Thioredoxins are small proteins best known for reducing disulfide bonds, and the target here was one from Bacteroidota. The site was a mostly helical surface, where a hydrophobic patch lay between acidic residues and a cluster of arginines and lysines.

Target sequence: MNFKTYLSYFQAVLENPTQYEGYQDEEILMYTKLNWSRMNRWLKKFEPNPETITVISTIATKQHWILITEPWCGDAAHAVPMIYQMVKNNPFIELDIQLRDSEPFTIDGYMTNGGKSIPKLIIRNEQEEDIAVWGPRPQGCTDLFINMKEKGAEFNDIKEEIQKWYNQDKGIAIQQELVIALTK

Starting 90-residue minibinder: DDDDDDDDDDRRRRRRRKRRRIQRLISRFMKRLAKKLKSSKNGRKRKKILQLFQFLMLFYADFYDDDDDDDDLDFLEEFLLDLERELRNI

Computed backbone of the complex, before any changes:
Amino acid sequence: MNFKTYLSYFQAVLENPTQYEGYQDEEILMYTKLNWSRMNRWLKKFEPNPETITVISTIATKQHWILITEPWCGDAAHAVPMIYQMVKNNPFIELDIQLRDSEPFTIDGYMTNGGKSIPKLIIRNEQEEDIAVWGPRPQGCTDLFINMKEKGAEFNDIKEEIQKWYNQDKGIAIQQELVIALTK
Amino acid sequence: DDDDDDDDDDRRRRRRRKRRRIQRLISRFMKRLAKKLKSSKNGRKRKKILQLFQFLMLFYADFYDDDDDDDDLDFLEEFLLDLERELRNI
Repeated sequence: MNFKTYLSYFQAVLENPTQYEGYQDEEILMYTKLNWSRMNRWLKKFEPNPETITVISTIATKQHWILITEPWCGDAAHAVPMIYQMVKNNPFIELDIQLRDSEPFTIDGYMTNGGKSIPKLIIRNEQEEDIAVWGPRPQGCTDLFINMKEKGAEFNDIKEEIQKWYNQDKGIAIQQELVIALTK
Repeated sequence: DDDDDDDDDDRRRRRRRKRRRIQRLISRFMKRLAKKLKSSKNGRKRKKILQLFQFLMLFYADFYDDDDDDDDLDFLEEFLLDLERELRNI
């Protein structure tokens, strides 16, 4: 689906959660409400840096960017709006947002340590061949998670520090990593 | 020039008042959570109360951005009211 359709789906989940499987769970619904606020703030405030704009502007052959996400995913609430803002002005890039647990189940071919971790970005060339895979987290955020886990931090404390990390980083790491992936 | 400055000042004052209101709601909600946790001995109720503390902490991670506009602050206030409703149901 395109990004506009994804936002409409997200809003429909929030307005009628009993109509969408899994969102009857109060915990999932509360994460989804927080994620809506996070996404809207990034849509308003996140601006790609000049290096990212330059690299994205050089893409002049068709690319298919498959972005696998779900409204309940906290990491996706940061990455999805930032990726959209990076690519929205390049007509050669088709941003195709897919739900993890719906057809075509693209996540099944892109596991992370044996899990269906999201967000996941697959970048394909005009021949639908993979040229890059990114996700679920920037390396700095992954390192934070691993370090806190090794020190025996509780998962709720880890979740809090991950959100602080995204808010402090402000999309610097995802831009750097995508620029590297696109310029290899 | 002067007209743009007056509108910006009014918007900044309104945002500051709304942020102070949200801060007072947070303080009151934290006191209610702590009181309810202290008086609760039921394991399921205690788990739900601790979950509301976690959502408040995640909310704090999002609240410290001074650049939030009126719509962002309205969402934050609505989220606190949702947490308060959940607490009343415990």

Every structure and every effect on binding described here came from computation, with no experiment behind it.

At the start, the binder's second and third helices laid Phe55, Leu58, Phe79 and Leu83 over the target's Met30, Tyr31 and Leu34. Binder aspartates, several in the loop between those helices, paired with the target's Lys33, Arg38, Arg41, Lys44 and Lys45. Each variant was built on the running best, initially this design.

The first variant, D66E, was predicted to be equivalent to the running best. This loop position made no lasting contact with the target as either aspartate or the longer glutamate. Elsewhere, the binder's Phe75 gained packing against target Lys33, while its Asp62 lost a hydrogen bond to target Asn167. The mutation was set aside.

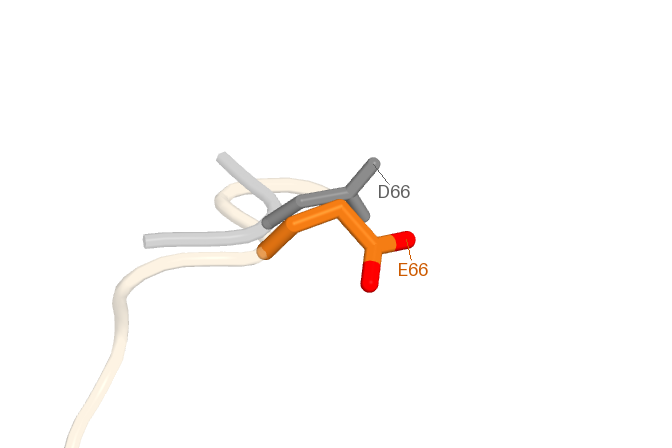
D66E, with the old side chain in gray and the new in orange; target residues, blue in these close-ups, were too distant to draw. Throughout, dashed lines are the polar contacts of just the one model drawn; some don't hold up in repeat predictions, and the text doesn't count them.

With F79I installed, the binder was predicted to be inferior. Phe79, on the third helix, had rested against the target's Met30, Lys33 and Leu34, and the variant could not be placed reliably on the target. A smaller, branched isoleucine probably could not cover the patch as the flat ring had.

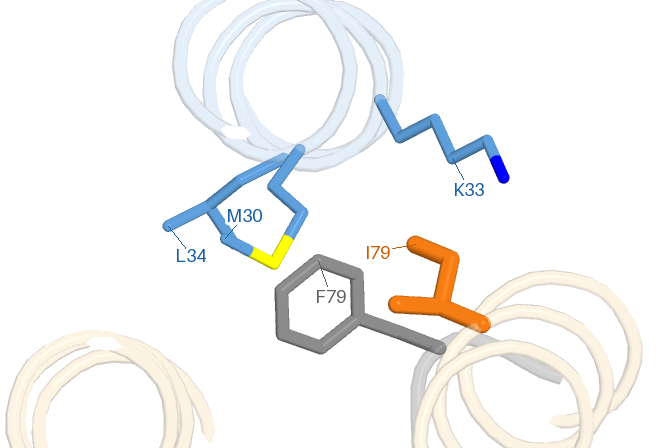
F79I beside target Met30, Lys33 and Leu34.

Predicted binding with D71S, D72L and D82N worsened. The binder's Asp72 and Asp82 had formed salt bridges with target Lys44 and Lys33, while its Asp71 only grazed Lys44. No trustworthy complex emerged. Removing three negative charges opposite a basic surface was a plausible cause, though no single mutation could be blamed.

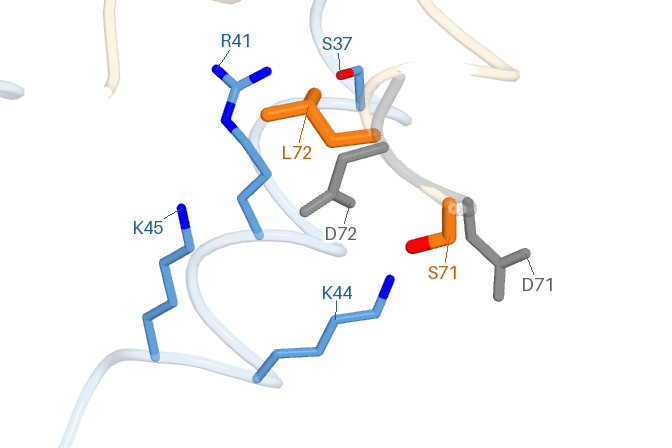
D72L and D71S laid onto the earlier pose, with target Ser37, Arg41, Lys44 and Lys45.

Against the running best, Q54I, F79K and L81E together came out far worse in the prediction. Binder Gln54 had packed against target Asn156, and binder Leu81 had no regular partner. The new binding mode was uncertain, but F79K was a natural suspect, since it put a charge where a ring had covered the hydrophobic patch.

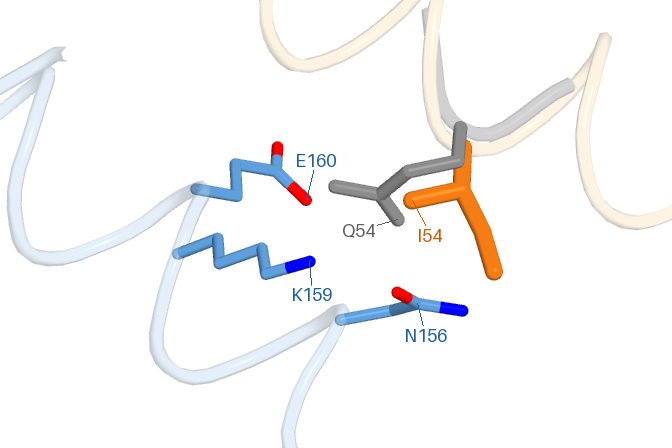
Q54I laid onto the earlier pose, with target Asn156, Lys159 and Glu160.

With A61I in place, the model indicated a superior binder. Ala61, on the second helix, had offered a backbone hydrogen bond to target Asn167. Isoleucine instead packed against the target's Glu160 and Lys164. Charged residues have nonpolar stems, and the larger side chain probably gained by resting on them. This variant became the running best.

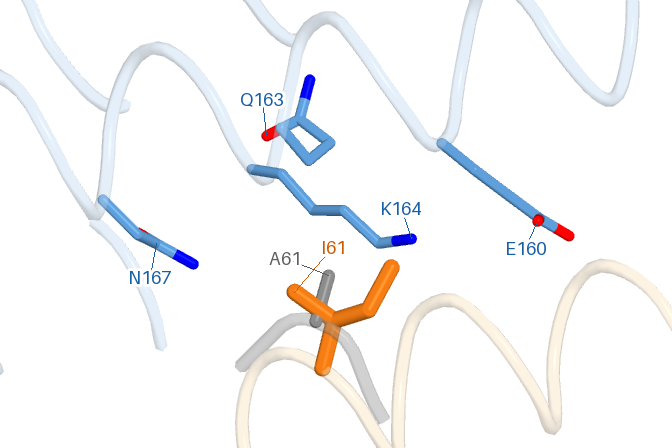
A61I among target Glu160, Gln163, Lys164 and Asn167.

Expected binding with Q54D, D62N and F75W fell sharply. In the running best, binder Gln54 touched target Asn156, binder Asp62 formed a salt bridge with target Arg38, and binder Phe75 lay against target Ser37. The variant had no dependable pose, so the lost charge, the added charge and the bulkier ring all remained possible causes.

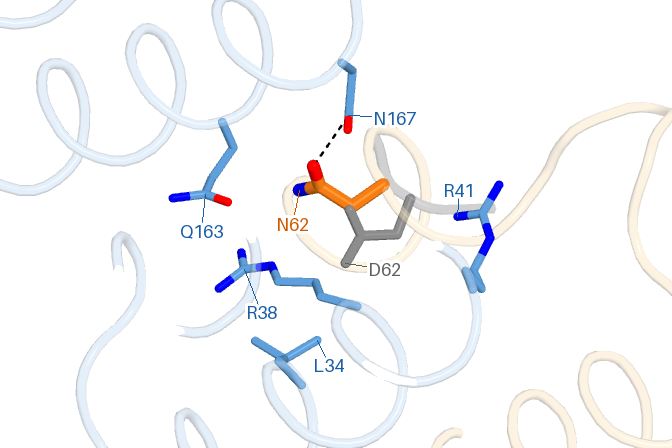
D62N with target Leu34, Arg38, Arg41, Gln163 and Asn167.

The combination of Q54L, I61D and D62Q was predicted to match the running best. The binder's Leu54 reached target Lys159 as well as Asn156, while its Asp61 traded packing for a hydrogen bond to target Gln163. Binder Gln62 gave up the salt bridge but packed against target Arg38 and Arg41. Gains and losses may have cancelled, and none of these mutations was carried forward.

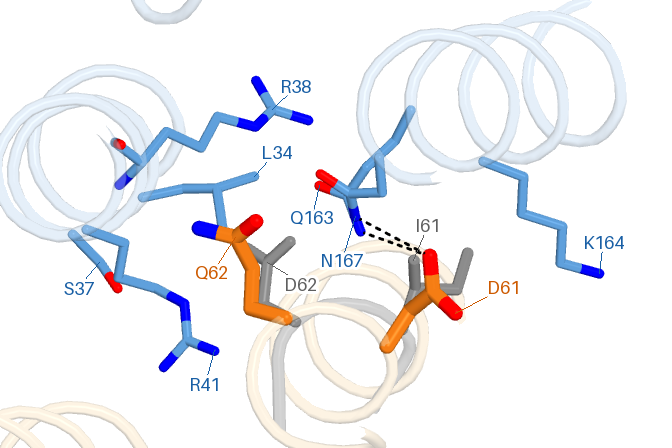
D62Q and I61D, with target residues including Arg38, Arg41, Gln163 and Lys164.

Carrying D72K, D82R and L83I, the binder was computed to be much inferior. Its Asp72 and Asp82 had paired with target Lys44 and Lys33, and its Leu83 had touched target Met30. The model could not settle on a complex. Both charge reversals would set positive against positive, which probably mattered more than the conservative isoleucine swap.

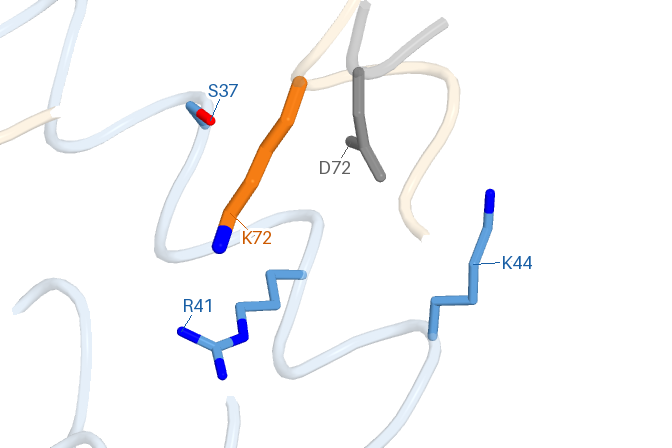
D72K near target Ser37, Arg41 and Lys44.

Predicted binding with D66E, now on the design containing A61I, improved. Neither the old nor the new loop residue held a contact with the target, so the interface offered no explanation. The same mutation had made no difference earlier, which cautioned against reading much chemistry into the gain. It joined the running best.

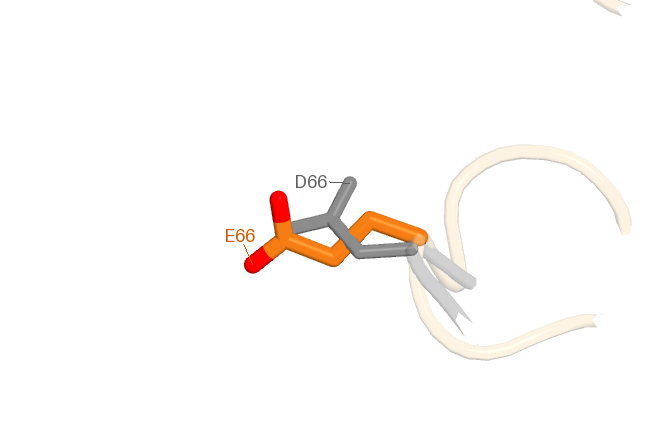
D66E, with no target residue near enough to draw.

Compared with the running best, F55I, M57Y and F79Y were predicted to be far worse. Binder Phe55 had spanned target Glu27, Met30, Tyr31 and Leu34, whereas isoleucine reached only Met30 and Tyr31. Binder Tyr57 kept the methionine's contact with target Glu160 and added a hydrogen bond to Lys164. Binder Tyr79 still lay against target Lys33 and Leu34, but swapped packing on Met30 for a hydrogen bond to its backbone. The new polar contacts apparently did not repay the thinner hydrophobic cover.

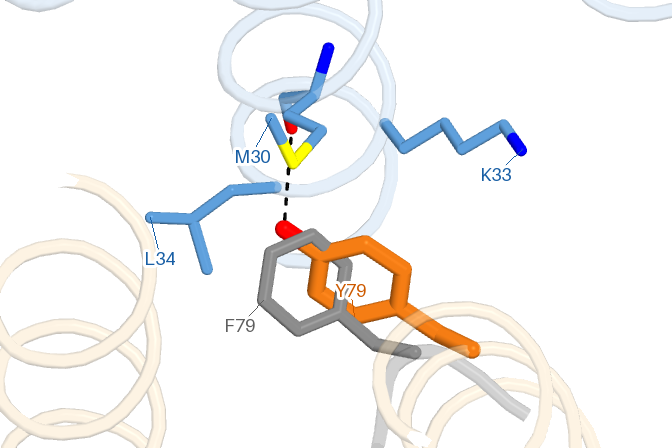
F79Y beside target Met30, Lys33 and Leu34.

With L25Y installed, the binder was expected to be inferior. This position lay on the first helix, and neither leucine nor tyrosine engaged the target, leaving the decline unexplained.

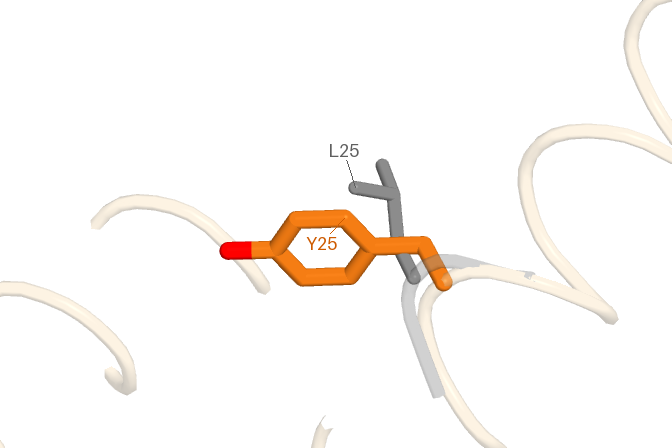
L25Y, with no target residue in drawing range.

Modelled binding with L25Y, F29L and D70Q improved. The two first-helix positions stayed off the interface. In the loop, where Asp70 had lacked a partner, Gln70 packed against target Lys44 and made a backbone hydrogen bond with it. Binder Asp71 gained a salt bridge to target Arg41, while binder Asp68 and Asp69 lost theirs. A rearranged loop was a plausible source of the gain, especially as L25Y alone had done worse, but D70Q was never isolated. All three were kept.

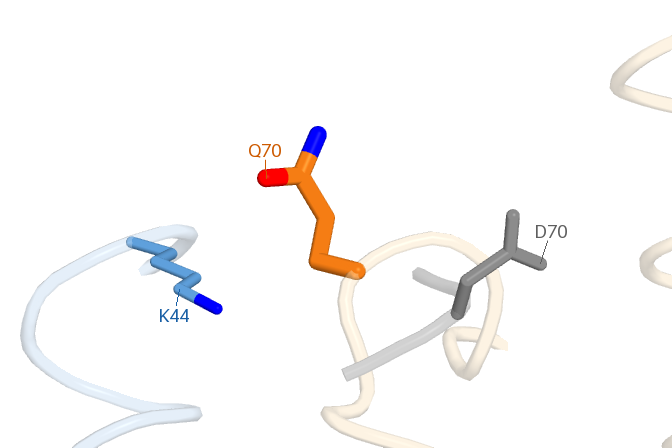
D70Q beside target Lys44, with the old binder laid onto the new pose.

Against the running best, K18N was far worse in the prediction. Neither residue at this first-helix position made lasting contact with the target, yet binder Gln70 lost its hold on target Lys44, which paired with binder Asp72 instead. Any effect was presumably indirect, perhaps because asparagine suits a helix less well than lysine.

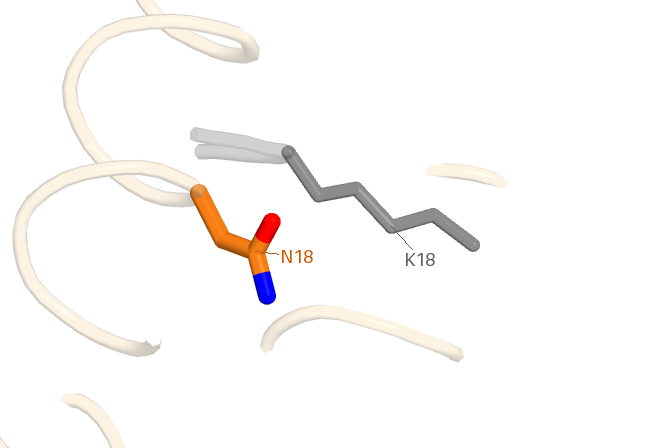
K18N, with no target residue close enough to show.

With F59R in place, the binder was predicted to be markedly inferior. Phe59, on the second helix, had packed against target Leu34. Arginine kept that contact and added a hydrogen bond to target Ser37, but brought a positive charge close to target Arg41. Repulsion probably outweighed the new bond. The binder's loop contacts also changed, regaining salt bridges while Gln70 let go of target Lys44.

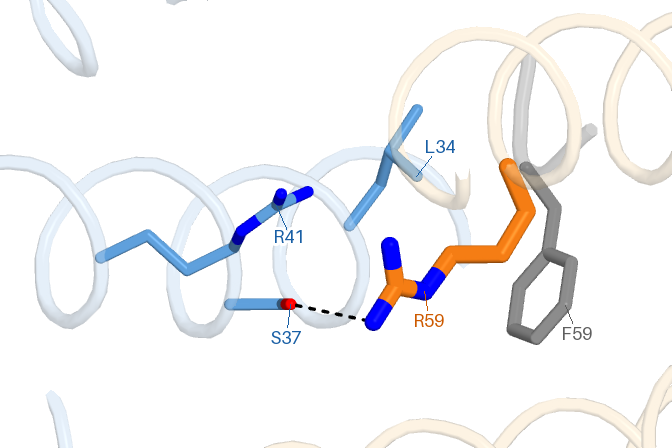
F59R with target Leu34, Ser37 and Arg41.

Computed binding with R12D worsened greatly. This first-helix position had no stable contact before or after the charge reversal. Again binder Gln70 left target Lys44, which paired with binder Asp69 and Asp72. The contacts did not show how the mutation caused that change.

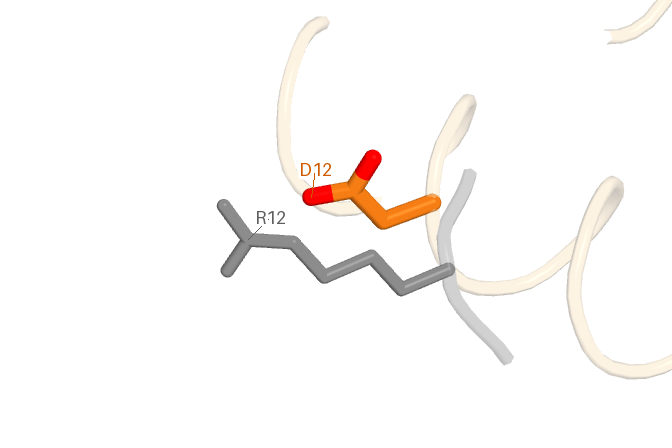
R12D, with no target residue near enough to appear.

Together, R32K, Q51K and Q54L were predicted to beat the running best. Binder position 32 stayed clear of the target. On the second helix, Lys51 turned the glutamine's hydrogen bond with target Glu27 into a salt bridge, and Leu54 extended its packing from target Asn156 to Lys159. Binder Leu50 also gained a backbone hydrogen bond to Asn156. Both interface mutations suited their surroundings, though the credit could not be divided. All three were carried forward.

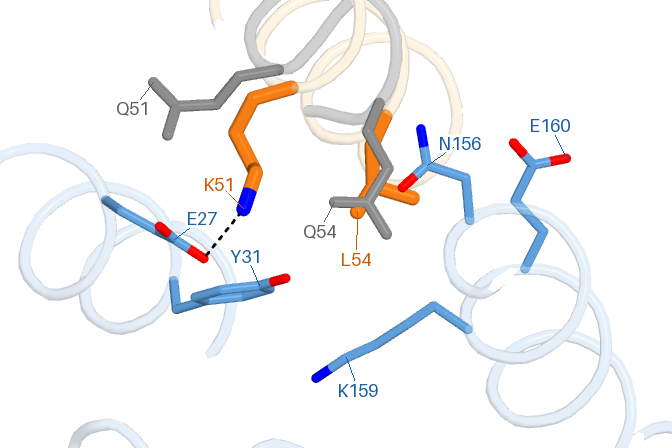
Q54L and Q51K with target Glu27, Tyr31, Asn156, Lys159 and Glu160.

With L54G installed, the model indicated a much inferior binder. Leucine had lain against target Asn156 and Lys159, whereas glycine scarcely reached Asn156, and binder Leu50 lost its hydrogen bond there. Glycine removed the packing surface and probably loosened the helix too.

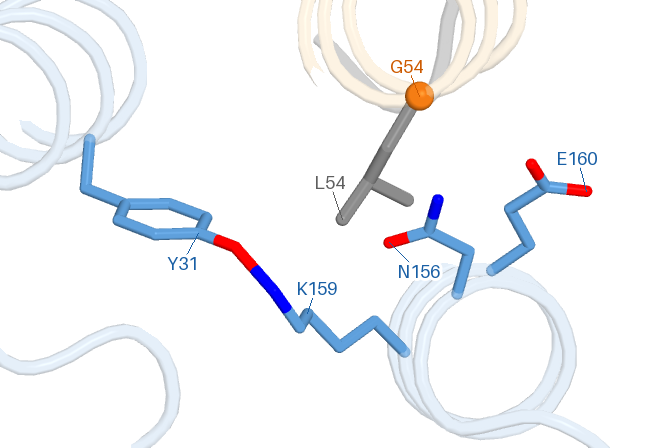
L54G with target Tyr31, Asn156, Lys159 and Glu160.

Predicted binding with E78A worsened. Neither glutamate nor alanine at this third-helix position held on to the target. Binder Gln70 once more gave way to aspartates at target Lys44, but no direct contact accounted for the loss.

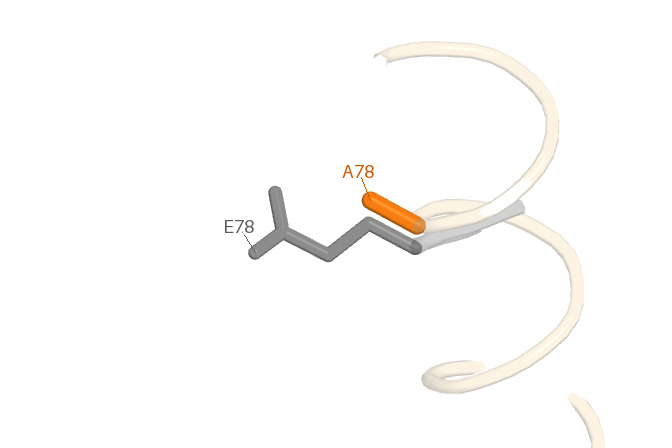
E78A, with no target residue close enough to draw.

The overall best design therefore carried L25Y, F29L, R32K, Q51K, Q54L, A61I, D66E and D70Q. It was predicted to bind far better than the starting design, with a confidently modelled interface.

Final sequence: DDDDDDDDDDRRRRRRRKRRRIQRYISRLMKKLAKKLKSSKNGRKRKKILKLFLFLMLFYIDFYDEDDDQDDLDFLEEFLLDLERELRNI

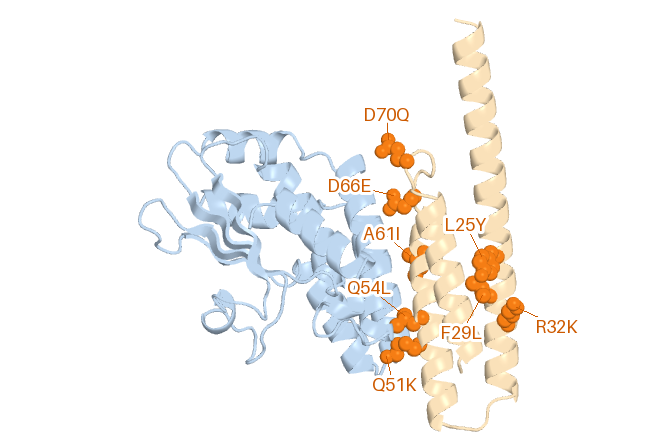
The final complex, with the target in pale blue, the binder in pale orange and the changed side chains as orange spheres.

For this target, the predictions favored a hydrophobic center, with binder Phe55, Leu58, Phe59, Phe79 and Leu83 covering the target's Met30, Tyr31 and Leu34. Phenylalanine was best left at binder position 79, where every variant with a replacement fared worse. Alongside, they favored substantial nonpolar side chains, with binder Leu54 against target Asn156 and Lys159, and binder Ile61 against target Glu160 and Lys164.

Around that center, the favored design matched charges. Binder Lys51 faced target Glu27, while binder Asp62, Glu66, Asp71 and Asp82 paired with the target's Arg38, Arg41, Lys45 and Lys33. Neutral Gln70 on the binder met target Lys44, a reminder that more salt bridges did not always mean better predicted binding. The predictions argued against positive charge facing the basic cluster, glycine at binder position 54 and thinner cover over the hydrophobic patch. They also discouraged treating positions away from the interface as free to change, since mutations at binder Arg12, Lys18 and Glu78 all lowered computed binding.